Design review of a minibinder against NrdH-redoxin

The binder covered a patch of NrdH-redoxin, from Actinomycetes, made up of one helix and the loops beside it. The helix presented a proline, a tyrosine and several polar side chains. The loops added a second proline, a glycine, a cysteine and a tryptophan, along with a charged arginine and glutamate.

Target sequence: MTEPTAAGPTPDAANAADGADGADGADGAVKIFWRPGCPYCHQLIETLGDLADRAEWHNIWEEPDAAAFVRSVNNGNETVPTVVVDGKAATNPDPELVRQALQRQQPAQQ

The starting design was a helical minibinder of 84 residues that met this surface with its first and fourth helices.

Starting sequence: SPMKIMQRALKIMLKIMIEFGVPKKLAKKWVKKLIKGMKKGEKAARQVVKDMRKEFKGKLTKLVIKRVASMFNDFINFFVGLQQ

The predicted pose of the binder on its target:
Amino acid sequence: MTEPTAAGPTPDAANAADGADGADGADGAVKIFWRPGCPYCHQLIETLGDLADRAEWHNIWEEPDAAAFVRSVNNGNETVPTVVVDGKAATNPDPELVRQALQRQQPAQQ
Amino acid sequence: SPMKIMQRALKIMLKIMIEFGVPKKLAKKWVKKLIKGMKKGEKAARQVVKDMRKEFKGKLTKLVIKRVASMFNDFINFFVGLQQ
């Protein structure tokens, strides 16, 4: 995994199309910690395409516990996107690896 | 497309700055300075962030300054990554 060293930004942007992600955090869920306006987050969203609906999205600027989690796995930094797959956190992972993880998941159970 | 992602991010950055209470003229000024700095290179772009923090100090809250600086730094990092 490759980690950039930058801090991330953003609002509830229209570009974060998954604000109403319906995946109910089932075991094995892919969790994506993000903040609006981050180009890395937008790049991830673009790579995921329709598969983005399968992920559980957490906006760290609106969810203090999500921000704290991100800090806990990034040496105190709020670096986004941070993605959890099978309970393992990866900071700014290759978007294609995230897409493949979501592709291996079964479609959302509602 | 990386260029489309960058253009979208610039629009969102300006919108967020205004939503956080940065006066519109001041927000536009610093987004323009960021673009100019990036054309000169990474070092110039990073200096824009430092200069912006200095101007915002005492005018905006510490949280707003931190978040705006983070947005600018993320944009710079993404652009630099495209060149590598």

Each candidate was made from the best design so far, called the baseline, and compared with it. All structures and effects were computed, and none was measured by experiment.

The first candidate carried N73W, in the binder's fourth helix, where Asn73 had no consistent contact with the target. Relative to the baseline, the mutation seemed to leave predicted complex formation about the same. Trp73 found no lasting partner either, which suggested that the large ring had nothing to rest against. The starting design remained the baseline.

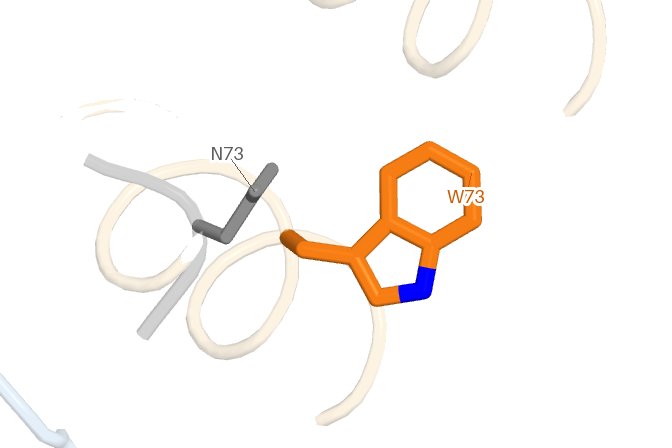
N73W, with the old side chain in gray and the new one in orange; target residues are blue in the close-ups, but none is near enough to appear here. Throughout, dashed lines are the polar contacts of just the one model drawn; the text goes by what most predictions agree on, which may be fewer bonds.

R67I replaced Arg67 of the fourth helix, which lay against the target's Trp61. With this mutation present, the binder's hold was predicted to loosen greatly. The variant could not be placed reliably on the target. An arginine can lay its long chain and flat charged end along an aromatic ring, and a short, branched isoleucine probably could not do the same. Arg67 was kept.

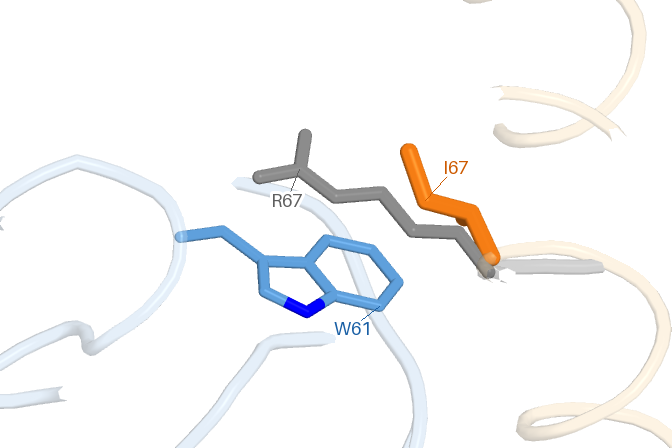
R67I laid onto the baseline's pose, beside the target's Trp61.

R8K exchanged one positive residue for another in the first helix, where Arg8 made no regular contact with the target. In predicted binding against the baseline, the advantage went to the variant. Lys8 had no regular contact in this model either, and a backbone hydrogen bond between the binder's Phe78 and the target's Tyr40 was lost, so the contacts did not explain the gain. R8K was carried forward into the new baseline.

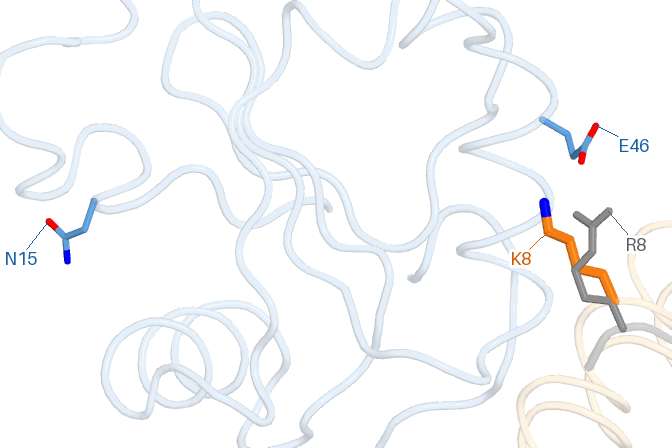
R8K, shown with the target's Asn15 and Glu46.

R46Y altered the binder's Arg46, a third-helix residue with no persistent partner on the target. Compared with the baseline, it seemed to strongly disfavor complex formation in the prediction. No dependable bound arrangement emerged, and no interface contact accounted for that. An effect on the binder's own fold or charge was possible but unproven. The mutation was dropped.

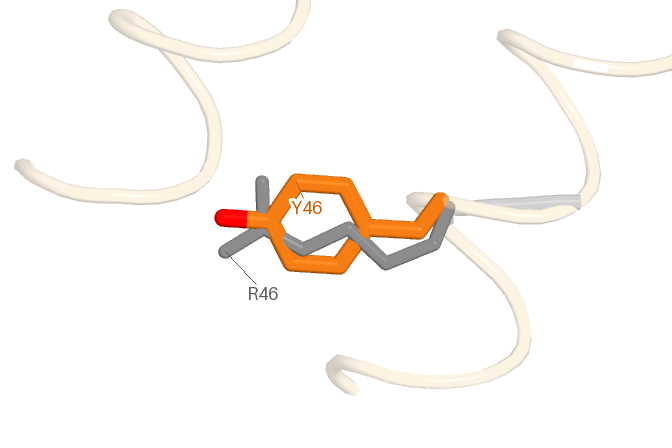
R46Y laid onto the baseline's pose, with no target residue near enough to draw.

A9R put a long, charged side chain in place of Ala9, which sat in the first helix against the target's Pro39. With arginine there, the binder's grip was expected to weaken sharply. The model gave no trustworthy complex, probably because a space suited to a methyl group could not take so large a residue. Ala9 stayed.

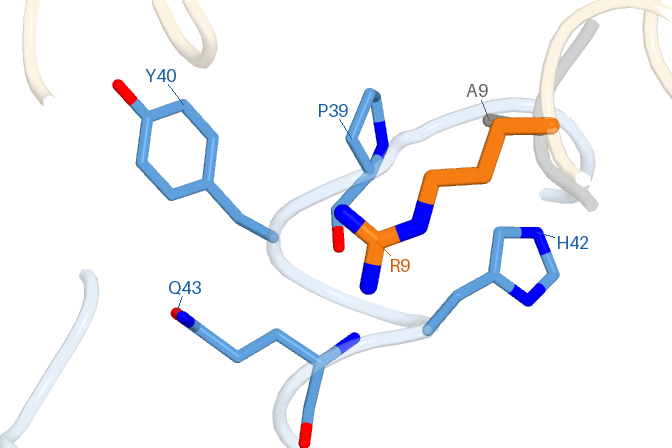
A9R laid onto the baseline's pose, among the target's Pro39, Tyr40, His42 and Gln43.

R67L returned to the binder's Arg67, which in this baseline both rested on the target's Trp61 and hydrogen bonded to its backbone. On computed binding, the baseline had a large advantage and was retained. The variant's position on the target was uncertain. Leucine offered a nonpolar surface, but its side chain could not donate the hydrogen bond and probably lacked the necessary reach.

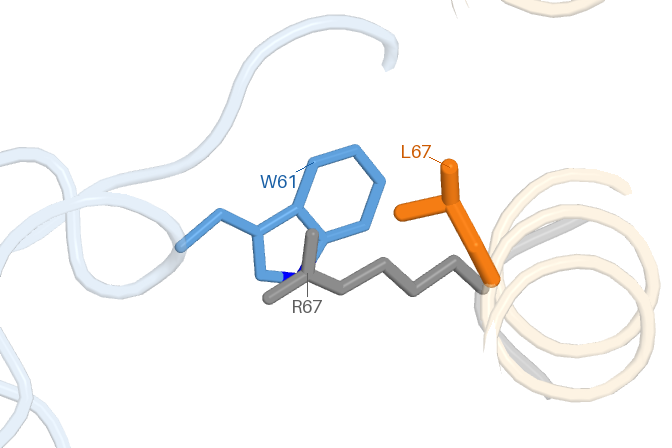
R67L laid onto the baseline's pose, next to the target's Trp61.

D74I changed Asp74 of the fourth helix, which formed a salt bridge with the target's Arg35. Relative to the baseline, modelled complex formation appeared heavily disfavored. No reliable placement was found. Isoleucine removed the negative charge and would have set a nonpolar group beside the target's arginine, and either could have contributed. It was not adopted.

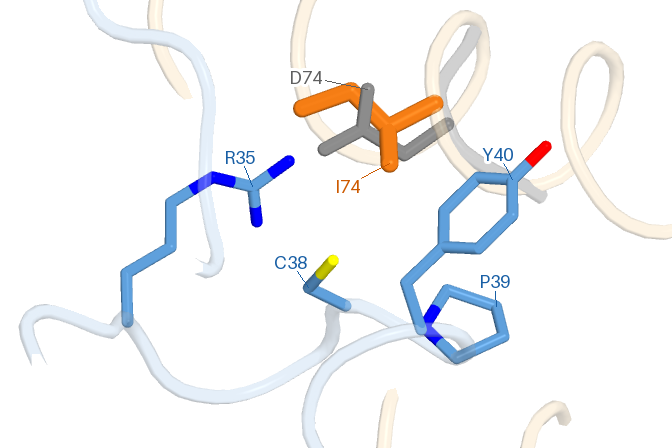
D74I laid onto the baseline's pose, with the target's Arg35, Cys38, Pro39 and Tyr40.

I5Q replaced Ile5 of the first helix, which nestled among the target's Pro39, His42, Gln43 and Glu46. With glutamine in its place, the predicted hold loosened markedly. The bound structure was left unresolved. Although most of those neighbors were polar, the isoleucine probably fitted against their rings and carbon chains in a way that a flexible, polar glutamine did not. Ile5 was retained.

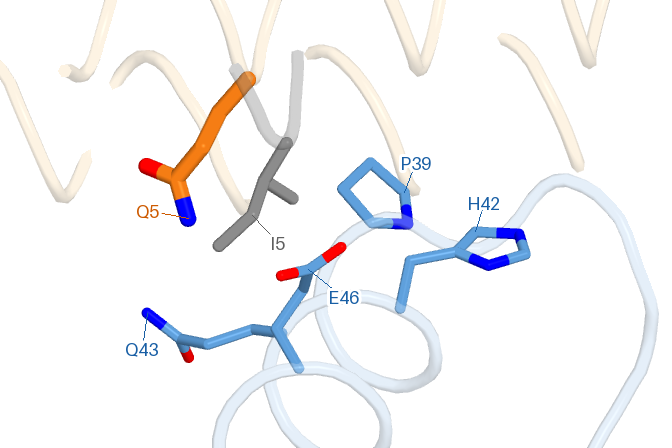
I5Q laid onto the baseline's pose, facing the target's Pro39, His42, Gln43 and Glu46.

F78S removed the ring of Phe78, a fourth-helix residue that covered the target's Pro39, Tyr40 and Gln43. The comparison of predicted binding favored the baseline by a wide margin. The variant had no well-defined position on the target, most likely because serine was too small and polar to cover the proline and tyrosine rings. Phe78 stayed.

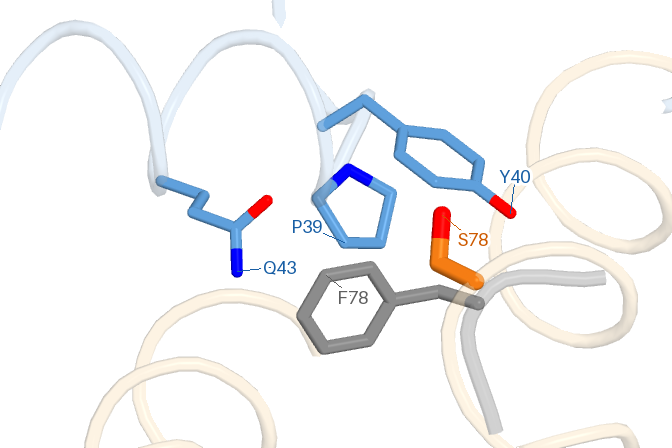
F78S laid onto the baseline's pose, with the target's Pro39, Tyr40 and Gln43.

M71K changed Met71 of the fourth helix, which touched the target's Gly37 and Trp61. Against the baseline, it was predicted to make complex formation far less favorable. No convincing complex was obtained. Lysine resembles methionine in length and flexibility, so the likely cost was bringing a charge into a largely nonpolar contact. The mutation was set aside.

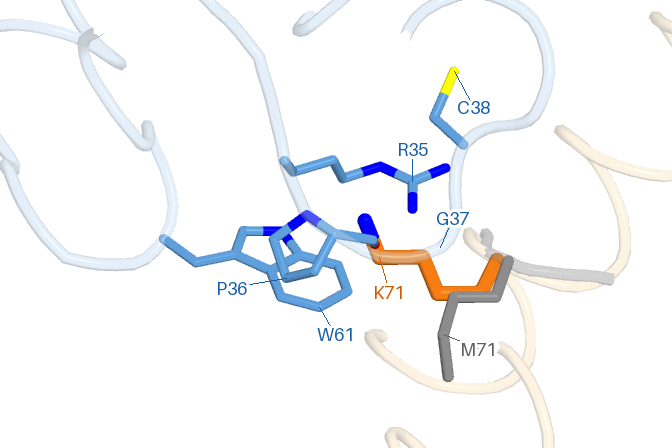
M71K laid onto the baseline's pose, near the target's Arg35, Pro36, Gly37, Cys38 and Trp61.

D74A trimmed the binder's Asp74, the salt-bridge partner of the target's Arg35, to a methyl side chain. With this mutation, the computed hold became much weaker. The variant could not be positioned with any certainty. Since alanine was unlikely to crowd anything, the result pointed to the missing carboxylate as the problem it shared with isoleucine. Asp74 was kept.

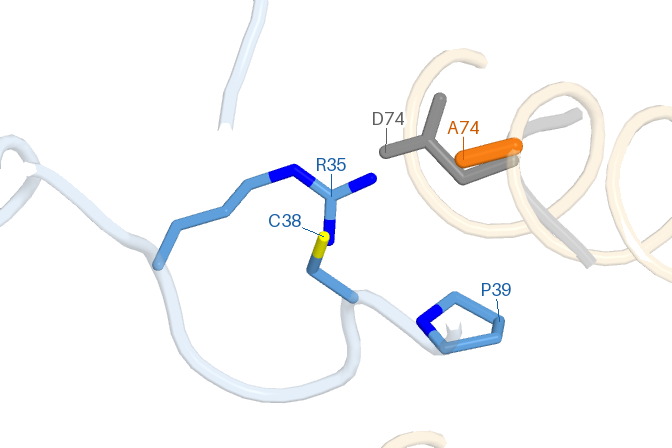
D74A, shown with the target's Arg35, Cys38 and Pro39.

R67I was then made on the baseline containing Lys8, replacing the binder arginine that lay on the target's Trp61 and bonded to its backbone. In predicted binding, the advantage was firmly with the baseline, which stood. As on the starting design, the loss was large and no dependable complex formed in the model, suggesting that R8K had not relieved the need for Arg67.

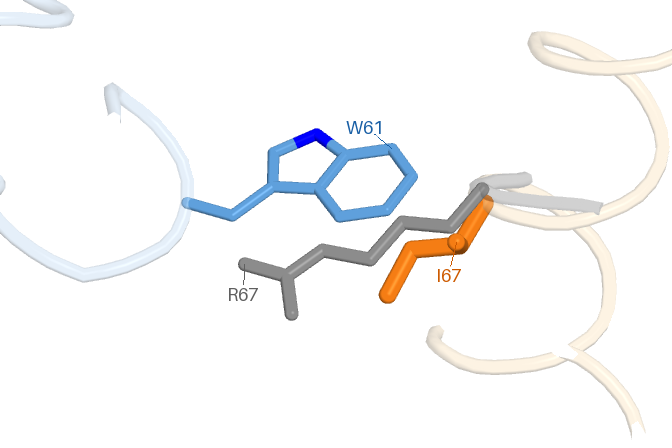
R67I laid onto the pose of the baseline containing Lys8, beside the target's Trp61.

R67F put an aromatic ring at the same binder position, in place of the arginine that engaged the target's Trp61. Relative to the baseline, it seemed to greatly disfavor the modelled complex. Its placement was unreliable, so there was no evidence that the two rings stacked. Like isoleucine and leucine, phenylalanine lacked arginine's charge, flexible reach and hydrogen-bond donors, any of which may have mattered. It was discarded.

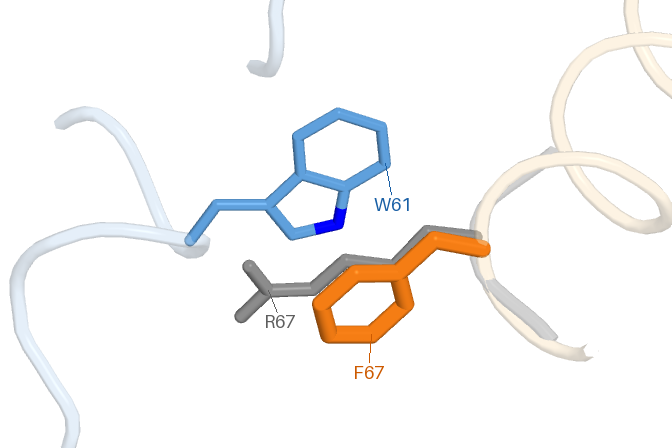
R67F laid onto the baseline's pose, with the target's Trp61.

F75N put a small amide in place of Phe75, which leaned from the fourth helix onto the target's Pro39. With asparagine present, the binder's hold was predicted to tighten. Asn75 still touched Pro39 and added a hydrogen bond to the backbone of the target's Gly37. The target's Tyr40 gained packing from the binder's Asn77 and recovered its backbone hydrogen bond with the binder's Phe78, while a backbone hydrogen bond between the binder's Ser70 and the target's Arg35 disappeared. Glycine leaves its backbone accessible, and the amide probably helped by satisfying a polar group that a phenyl ring could not. F75N joined R8K in the baseline.

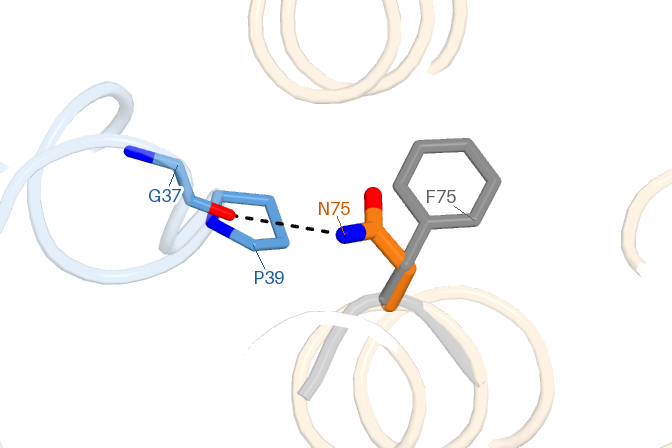
F75N, shown with the target's Gly37 and Pro39.

D74W replaced the binder's Asp74, which now touched the target's Cys38 as well as pairing with its Arg35. On computed binding, the baseline came out far ahead and was unchanged. The variant had no credible bound arrangement. Tryptophan's bulk may have added a clash, but small, branched and aromatic replacements had all fared badly, and the lost salt bridge was the simplest common explanation.

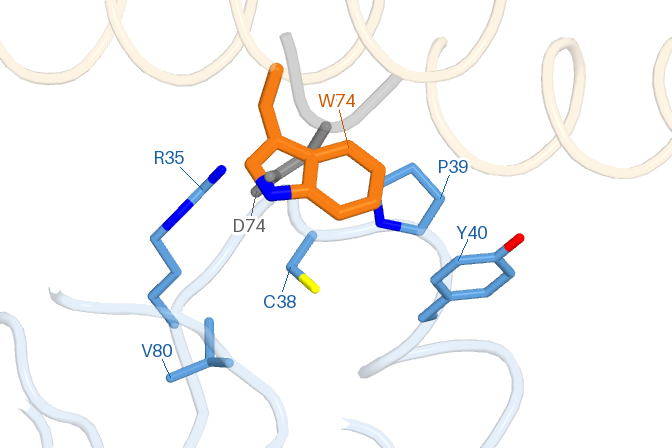
D74W laid onto the baseline's pose, among the target's Arg35, Cys38, Pro39, Tyr40 and Val80.

S70D added a negative charge at Ser70 of the fourth helix, which only grazed the target's Arg35. Relative to the baseline, it was predicted to strongly favor complex formation. Asp70 lay against that arginine and formed a salt bridge with it. The binder's Lys66 also paired with the target's Glu78, and the binder's Ile16 reached the target's Trp61, although the two contacts that the target's Tyr40 had gained with F75N were lost. Asp70 sat close to the like charge of Glu78, but the new salt bridges probably outweighed the repulsion. S70D was carried forward.

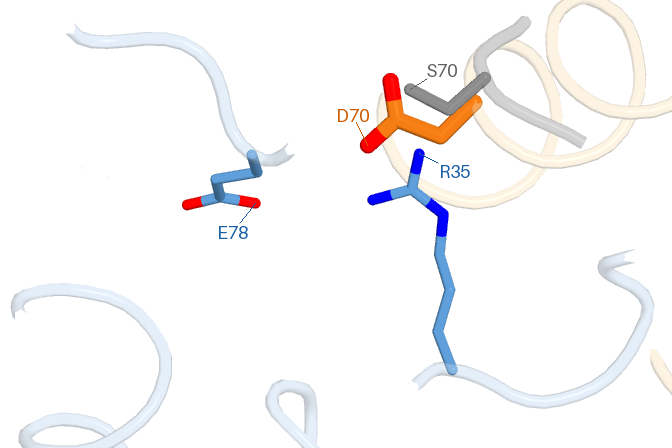
S70D, shown with the target's Arg35 and Glu78.

The best design overall was R8K+S70D+F75N. Its predicted binding was far better than that of the starting design, and its interface was modelled with confidence. In this complex the binder's Lys8 formed a salt bridge with the target's Glu46, a contact that had not been established when R8K was introduced.

Final sequence: SPMKIMQKALKIMLKIMIEFGVPKKLAKKWVKKLIKGMKKGEKAARQVVKDMRKEFKGKLTKLVIKRVADMFNDNINFFVGLQQ

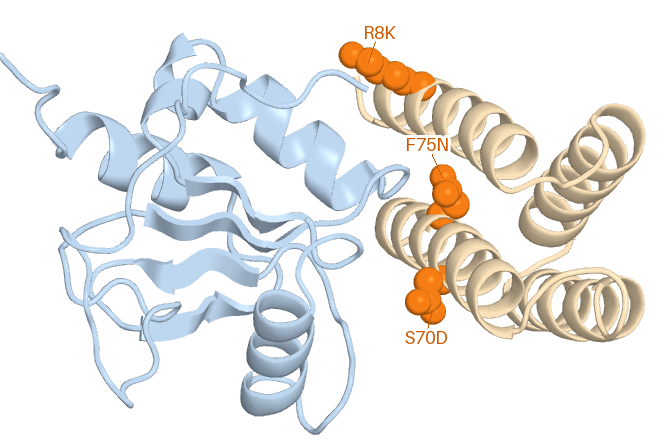
The whole final complex, with the target in pale blue, the binder in pale orange and the side chains changed by R8K+S70D+F75N as orange spheres.

Taken together, the predictions favored a binder that covered the target's Pro39 with closely fitting nonpolar side chains: isoleucine at position 5, a small alanine at 9 and an aromatic ring at 78. Beside these, they preferred asparagine to phenylalanine at 75, where it could bond to the backbone of the target's Gly37. At the target's Trp61 they favored the binder's Arg67 and an uncharged Met71. The binder's Ile12, Ile16 and Phe20 supplied further packing, and its Asn77 a backbone hydrogen bond, but these were never varied. Around the target's Arg35, the predictions favored aspartates at both binder positions 70 and 74, with the binder's Lys66 and Lys8 meeting the target's Glu78 and Glu46 respectively. They weighed against nonpolar replacements at binder positions 67 and 74, a long charged residue at 9 or 71, glutamine at 5 and serine at 78. They also disfavored tyrosine at binder position 46, even though that position had no steady part in the interface.